Designing an antibody against a helical site on a DUF5082 protein

How does an antibody grip a surface where oily and charged side chains lie side by side? Nonpolar groups favor being covered, while charged groups pay a price for leaving water unless they find a partner. The mostly helical site on this DUF5082 domain-containing protein from Clonostachys mixes both kinds. All structures and binding outcomes here come from computation, not from measurement.

The target sequence is: MASITQLQYTEQRLAEEIQTTENTMAESVRRRKKLNEDFWPRYAQMGRHTDAAQQAKQQFQDDLHRMIEVEVLMKKRKTKLDAELANVRIQLDFLQ

The starting antibody Fv is: VH: EVQLQQSGAELVRPGALVKLSCKASGFIFEGDMLHWVKQRPEQGLELIGWIFPGNDDAIYDPKFQDKASITADTSSNTAYLQLSSLTSEDTAVYYCARTPGNEHRYWGQGTTLTVSS VL: DIKMTQSPSSMSASLGESVTITCKASRDVKLFVSWYQQKPWKSPKTLIYYTVLLEDGVPSRFSGSGSGQDYSLTISSLESDDTATYYCLQNYNDSWTFGSGTKLELK

Predicted starting complex, target first:
């Protein structure tokens, strides 16, 4: 069984990791919104049946896909970290 | 706050033409896509098409290419769906929907169109 | 054109249960799948976008998953307010395609 001191250290580390994960997610959301805001007006002004427009849309979808993959990974990481922190806090409440 | 206020119910005869409207407020109308969606009774949802307001080039699902005309008037922040050569198959609820940056979707309240002889 | 095959078409479940609704795309839609809830006489309400991202104000008991051609919506801890029809949508290409819907009723 971990000591109170060990649990308090773990609590602080998890809280910091959660904050870093949240910051990463927020930046990815900001970048994804910017990508959408820049692309759709440009696409609307292109000839949508042209090769150039189709290539631009494919590149946009590929970029967006990569950003979504990052967000999915960060969401899974945050869920895991939140569960670990909750467990540590339950143990601390039991021992104190 | 984003609002999409659609025009009232329509009862029309076969062969007629109807123009439905969707008035937008609470956002920059020219900065987003606006979509039209059809829902028949006991049926699912079907995309009709979409427009980027301020651009005359609407995009249509192939099933609606010869049925629908989508336009927008940026001076009144209103999008329109015109349906021609109406038949009983056009009896449906029609929704407009907005997707700012393809993230949050806001739906109008729907307009019921009944085509009856 | 991309087809979205949604199943089941209807289901009944009890309060507190978990249910899963599936959609299969006719080709890879690269996570561009959204899920909607529609109650009688109401417009659709967005639940999930980009396969996994929860719309603001939607309870966390709603979750999405999937990749490639196979996508699902899971509703845990069912409440009576969850009685509705649920639709998936692919928005990978210009020609959006909805699933045929799943009518969920609570016993």
């Amino acid at each position: 069984m971990a000591s109170i001191t060990q649990l308090q250290y773990t609590e602080q580390r998890l809280a910091e990791e959660i904050q870093t994960t949240e910051n990463t997610m927020a930046e990815s959301v900001r970048r994804r919104k910017k990508l959408n805001e820049d692309f759709w007006p440009r696409y609307a002004q292109m000839g949508r049946h042209t090769d150039a427009a189709q290539q631009a849309k494919q590149q946009f979808q590929d970029d967006l896909h990569r950003m979504i993959e990052v967000e999915v990974l960060m969401k899974k990481r945050k869920t895991k970290l939140d569960a670990e922190l909750a467990n540590v806090r339950i143990q601390l409440d039991f021992l104190q | 706050e984003v609002q999409l206020q659609q025009s009232g119910a329509e009862l029309v005869r076969p062969g007629a033409l109807v123009k439905l409207s969707c008035k937008a407020s609470g956002f920059i109308f020219e900065g987003d896509m606006l979509h039209w969606v059809k829902q028949r009774p006991e049926q699912g949802l079907e995309l009709i098409g979409w427009i980027f307001p301020g651009n005359d080039d609407a995009i249509y699902d192939p099933k609606f290419q010869d049925k629908a005309s989508i336009t927008a008037d940026t001076s009144s922040n209103t999008a329109y769906l015109q349906l021609s050569s109406l038949t009983s198959e056009d009896t449906a609820v029609y929704y407009c929907a907005r997707t700012p940056g393809n993230e949050h979707r806001y739906w109008g309240q729907g307009t019921t169109l009944t085509v009856s002889s | 054109d991309i087809k979205m095959t949604q199943s089941p078409s209807s289901m009944s479940a009890s309060l507190g249960e978990s249910v899963t609704i599936t959609c299969k795309a006719s080709r890879d839609v690269k996570l561009f799948v959204s899920w909607y809830q529609q109650k009688p006489w109401k417009s659709p309400k967005t639940l999930i976008y980009y396969t996994v991202l929860l719309e603001d104000g939607v309870p966390s008991r709603f979750s999405g998953s999937g990749s490639g051609q196979d996508y699902s919506l899971t509703i845990s801890s069912l409440e009576s307010d969850d009685t509705a029809t649920y639709y998936c949508l692919q928005n990978y290409n210009d020609s959006w395609t909805f699933g045929s819907g799943t009518k969920l009723e609570l016993k």

Antibody residues carry H: for the heavy chain or L: for the light chain, and target residues have no prefix. Numbering runs sequentially along each chain, without an antibody numbering scheme.

In the starting model, the heavy chain surrounds W40 and reaches P41, A44 and R48, with a salt bridge to R32. The light chain mainly follows the helix running from K57 to K75. Each variant is made from the best design so far and compared with it.

What happens when H:M33S and L:D94A are made together? H:M33 rests against W40, while L:D94 forms a hydrogen bond with Y43 and a salt bridge with K57. The modelled interaction gets weaker, and no reliable binding arrangement emerges. Serine offers little nonpolar surface and alanine has no charge, so either replacement could be responsible.

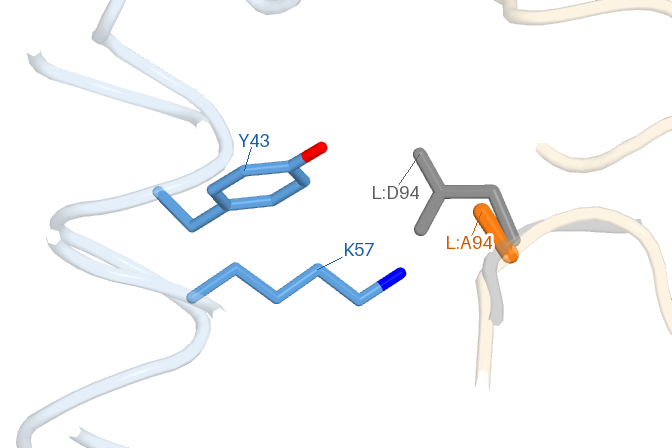
L:D94A near Y43 and K57, overlaid on the earlier design's pose, with the old side chain gray, the new one orange and target residues blue. Dashes in these pictures mark polar contacts in a single prediction; the text goes by what most predictions agree on, which may be fewer bonds.

How does the pair H:E103Q and L:Y92F fare? H:E103 makes the salt bridge to R32, and L:Y92 touches Q61 and hydrogen-bonds to it through the backbone. This variant underperforms in silico, again without a dependable pose. Glutamine gives up the charge that complements R32 and phenylalanine gives up a hydroxyl, but their effects cannot be separated.

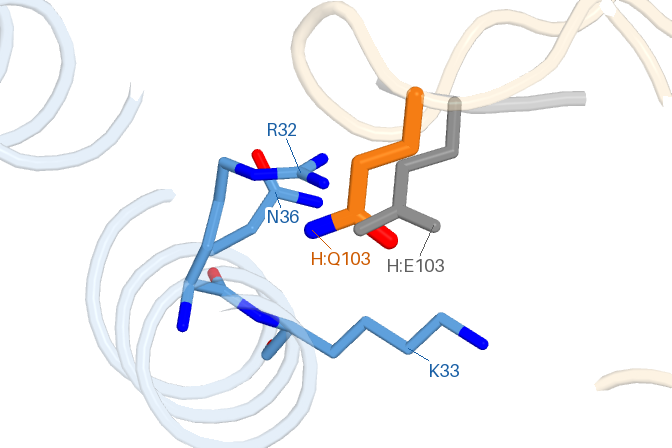
H:E103Q with R32, K33 and N36.

What does L:V52A do in the second light-chain loop? The valine touches V72, and its backbone forms a hydrogen bond with K75. The replacement is computed to be favorable and is carried forward. Alanine still reaches V72, and although the K75 bond disappears, L:L31 gains contact with E69. A smaller side chain may let the neighboring loops settle better against the helix.

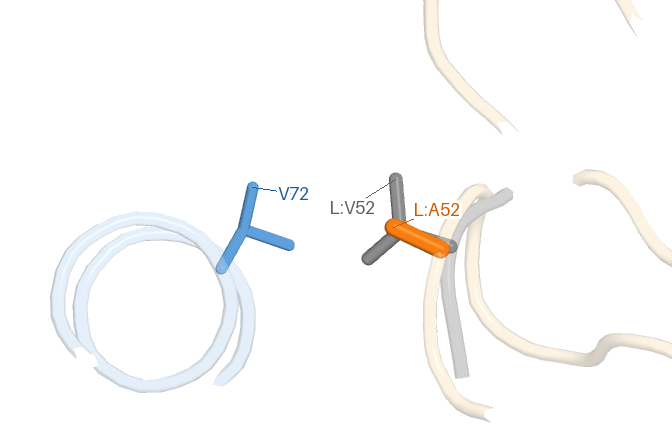
L:V52A beside V72.

Does H:D56G matter, given that this aspartate has no consistent contact with the target? The calculation disfavors it. Glycine makes no lasting contact either, so the contacts do not explain the result.

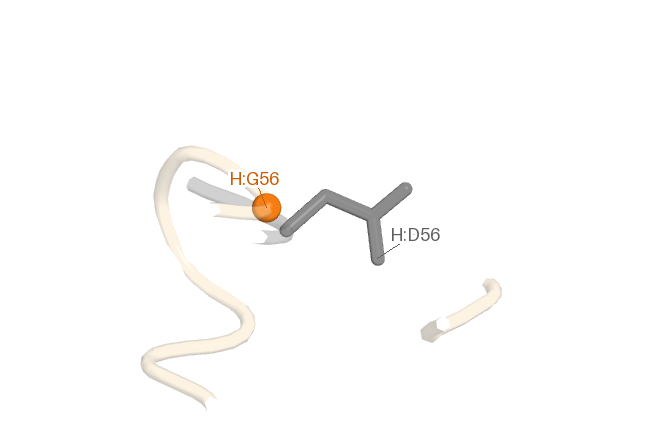
H:D56G, with no target residue close enough to draw.

How does L:A52Y compare, putting an aromatic ring where alanine meets V72? The modelled interaction gets weaker. Tyrosine still touches V72, but two contacts present in the best design so far are lost: L:F32 with I68, and L:L53 with E71. The ring probably holds these neighbors away from the helix.

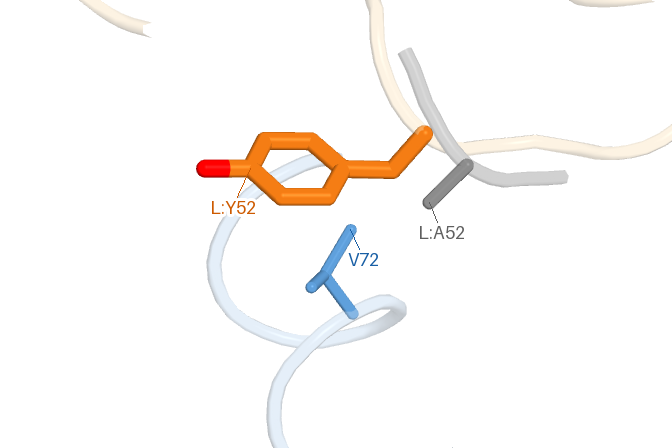
L:A52Y beside V72.

And what of L:A52P at that same contact with V72? It too underperforms in silico, keeping V72 while losing the same two neighboring contacts. Proline is compact but restricts the backbone, which suggests that this position needs a suitable loop shape as well as a small side chain.

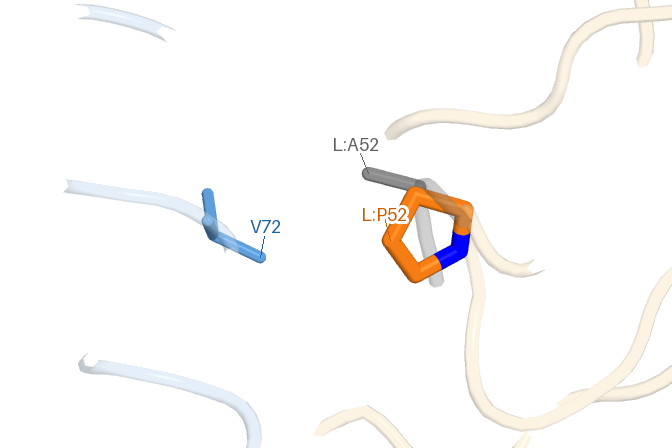
L:A52P beside V72.

What follows from L:L31P in the first light-chain loop? Leucine here lies across H65, I68 and E69. The replacement is predicted to be severely damaging, and the antibody cannot be placed on the target with confidence. Proline lacks leucine's reach and may also distort the loop.

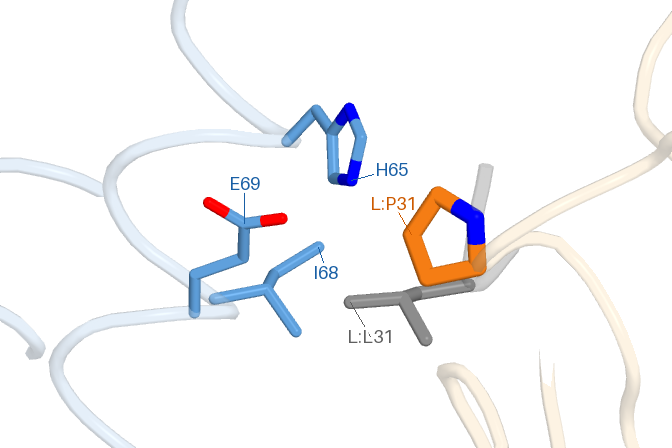
L:L31P with H65, I68 and E69.

What is the effect of combining L:L53P with L:Y92T? L:L53 touches E71, and L:Y92 keeps its backbone hydrogen bond to Q61. The modelled interaction gets far weaker, leaving no trustworthy pose. Proline could bend one loop, and threonine removes an aromatic ring from another, but the pair does not reveal which matters more.

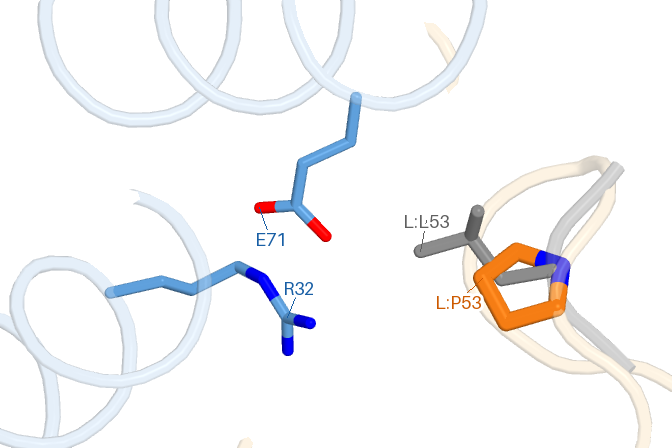
L:L53P near R32 and E71, overlaid on the earlier design's pose.

How does L:Y92W behave, offering a larger ring where tyrosine's backbone bonds to Q61? It outperforms in silico and joins L:V52A in the best design so far. Tryptophan retains the hydrogen bond and also lies against Q61. Elsewhere, H:N102 gains contact with W40 while L:Y50 loses L64. The broad indole ring plausibly covers the glutamine better, since even a polar side chain has carbon surface to offer.

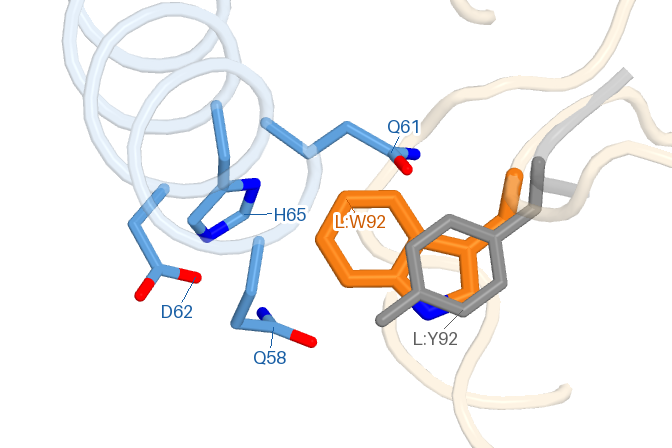
L:Y92W with Q58, Q61, D62 and H65.

What comes of L:L31I, which swaps the leucine spanning H65, I68 and E69 for its isomer? The calculation strongly disfavors it. Isoleucine keeps H65 and I68 but misses E69. L:K30 loses both its backbone hydrogen bond and its packing with H65, and L:F32 loses I68, although L:Y50 regains L64. Branching next to the backbone probably shifts the loop, so equal size and similar oiliness do not ensure an equal fit.

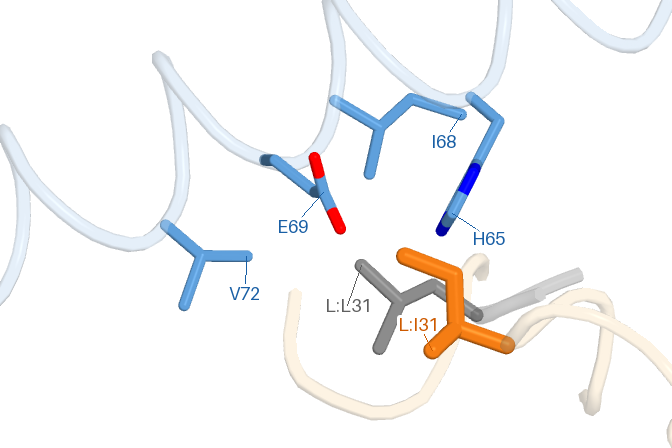
L:L31I with H65, I68, E69 and V72.

What happens with H:E30I and H:G101Y together? H:E30 sits near E37, another negative charge, and H:G101 makes a backbone hydrogen bond to W40. The pair is predicted to be advantageous, and both replacements are kept. Isoleucine touches P41, while tyrosine spreads over N36, E37 and W40 in place of the glycine's bond. H:F52 also gains Y43 and R48, and H:D57 gains a backbone hydrogen bond to R48. Relief of charge repulsion and added packing may both contribute, and neither replacement can take the credit alone.

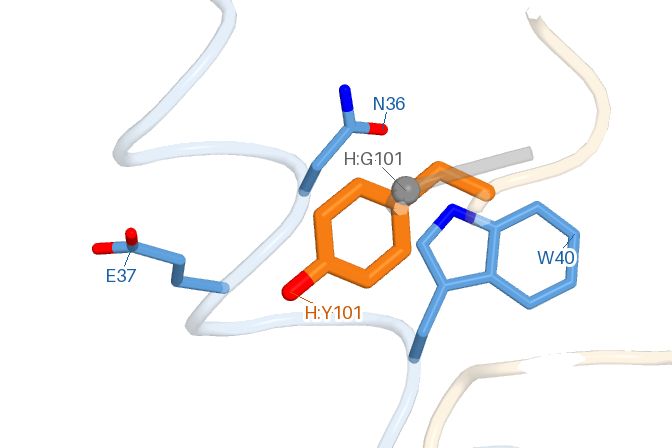
H:G101Y with N36, E37 and W40.

Does H:G54Y change anything at a glycine with no stable target contact? It is predicted to be tolerated, performing about the same, and is not adopted. Tyrosine finds no steady partner either, so its extra surface apparently goes unused.

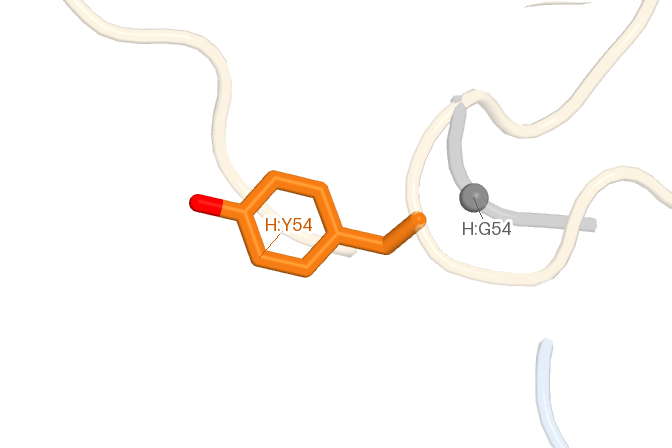
H:G54Y, with no target residue within drawing range.

What does H:Y101N do to the patch where tyrosine covers N36, E37 and W40? The modelled interaction gets weaker. Asparagine reaches only N36, H:N102 loses W40, and H:N55 loses its hydrogen bond to the A44 backbone. A short amide seems unable to cover the surface that the ring does.

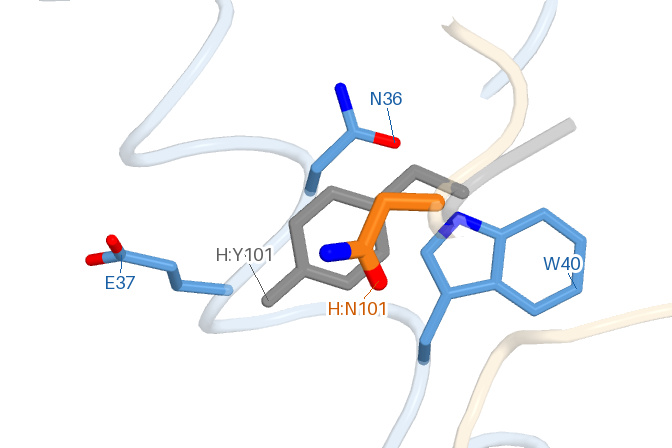
H:Y101N with N36, E37 and W40.

How do H:D56G and H:Y101N act in combination? The aspartate has no steady partner, whereas the tyrosine contacts N36, E37 and W40. This variant is computed to be unfavorable. Glycine stays out of steady contact and asparagine again touches only N36, while H:N102 loses W40 and H:D57 loses its backbone bond to R48. Since H:Y101N underperforms alone, the missing ring could be enough to account for this.

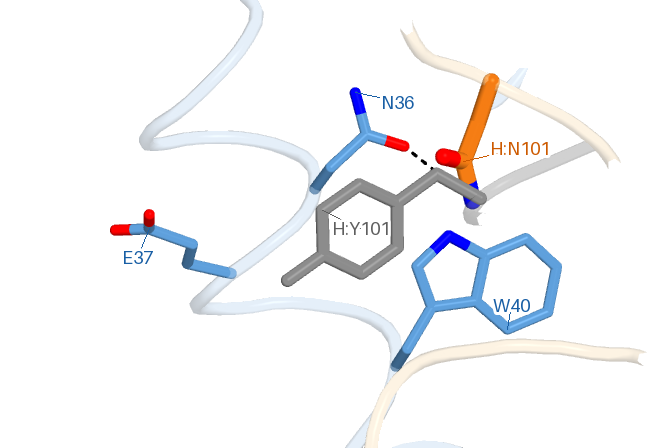
H:Y101N in the double variant, with N36, E37 and W40.

What about H:D56G alone in the present design, where the aspartate still lacks a regular contact? This time the modelled interaction is essentially unchanged, and the replacement is not kept. Glycine finds no partner, but its neighbors shift: H:N55 trades its hydrogen bond to A44 for packing, and both H:F52's contact and H:D57's backbone bond with R48 disappear. The contacts do not explain why it is neutral here and unfavorable earlier, but the surrounding sequence may matter.

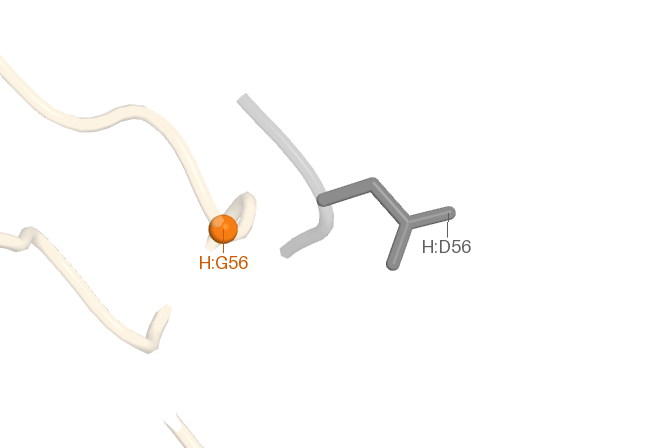
H:D56G, with no target residue near enough to show.

What results from H:Y101D, which puts a negative charge in place of the ring on N36, E37 and W40? The variant underperforms in silico. Aspartate forms a salt bridge with R32 and touches N36, but leaves E37 and W40. H:F52 loses Y43 and R48, and H:E103 loses a hydrogen bond to N36. The new charge pair apparently cannot repay the lost packing, in line with the result for asparagine.

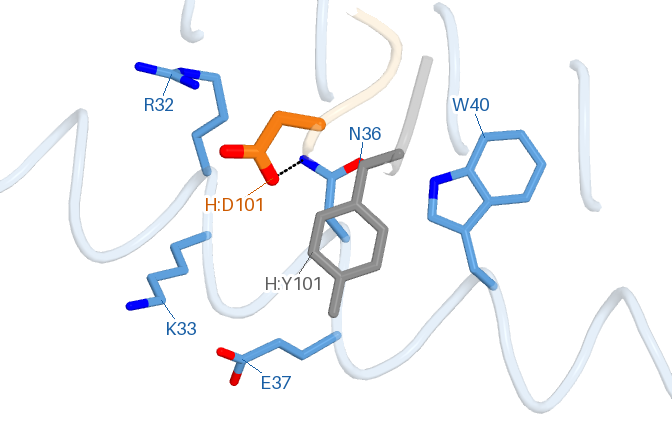
H:Y101D with R32, K33, N36, E37 and W40.

How does L:W92Y fare, restoring the original residue where tryptophan lies against Q61 and bonds to it through the backbone? The calculation disfavors the reversal. Tyrosine only grazes Q58 and Q61, and the hydrogen bond is gone. This supports the inference that the larger ring fits here better, now with the heavy-chain replacements present too.

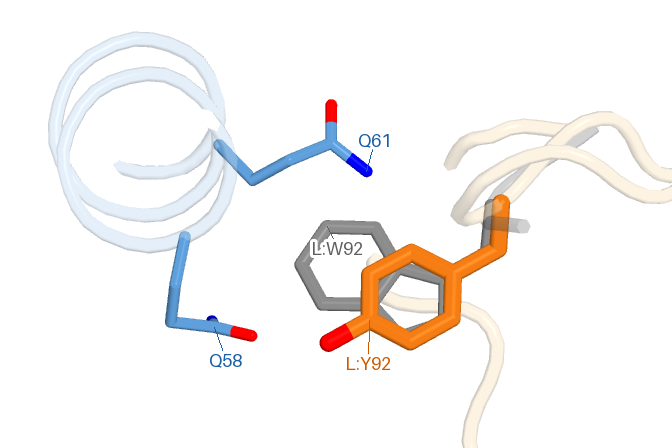
L:W92Y with Q58 and Q61.

The best design overall carries H:E30I, H:G101Y, L:V52A and L:Y92W. Its interface is confidently modelled, and its predicted interaction is far stronger than that of the starting antibody.

Its sequence is: VH: EVQLQQSGAELVRPGALVKLSCKASGFIFIGDMLHWVKQRPEQGLELIGWIFPGNDDAIYDPKFQDKASITADTSSNTAYLQLSSLTSEDTAVYYCARTPYNEHRYWGQGTTLTVSS VL: DIKMTQSPSSMSASLGESVTITCKASRDVKLFVSWYQQKPWKSPKTLIYYTALLEDGVPSRFSGSGSGQDYSLTISSLESDDTATYYCLQNWNDSWTFGSGTKLELK

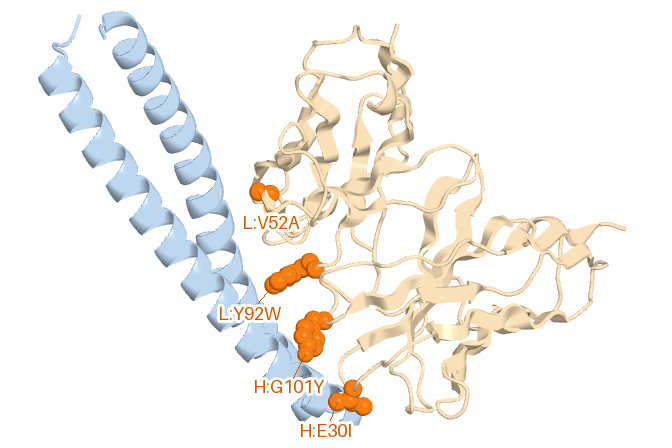
The final complex, with the target pale blue, the antibody pale orange and the side chains that differ from the start shown as orange spheres.

What, then, does this target want from a binder? Around W40, the predictions favor broad aromatic and nonpolar cover. H:Y101 spans N36, E37 and W40 and is preferred to asparagine or aspartate, with H:M33, H:F52 and H:N102 also touching W40. H:I30 meets P41 and removes a negative charge near E37, though it is tested only alongside H:Y101. H:W50, H:F52 and H:I59 gather around R48.

Along the helix facing the light chain, the predictions favor specific shapes: tryptophan at L:92 against Q61, leucine at L:31 across H65, I68 and E69, and alanine at L:52 against V72. L:K30, L:F32, L:Y50 and L:L53 complete this strip. The modelled interface also retains the salt bridges from H:E103 to R32 and L:D94 to K57. Keeping those acids is prudent, although each is removed only together with another replacement.

The predictions argue against proline at L:31 or L:52, isoleucine at L:31, larger side chains at L:52, and trading the H:101 ring for a short polar group, even one that makes a salt bridge. The replacements tried at H:54 and H:56, which make no steady target contact, bring no computed gain.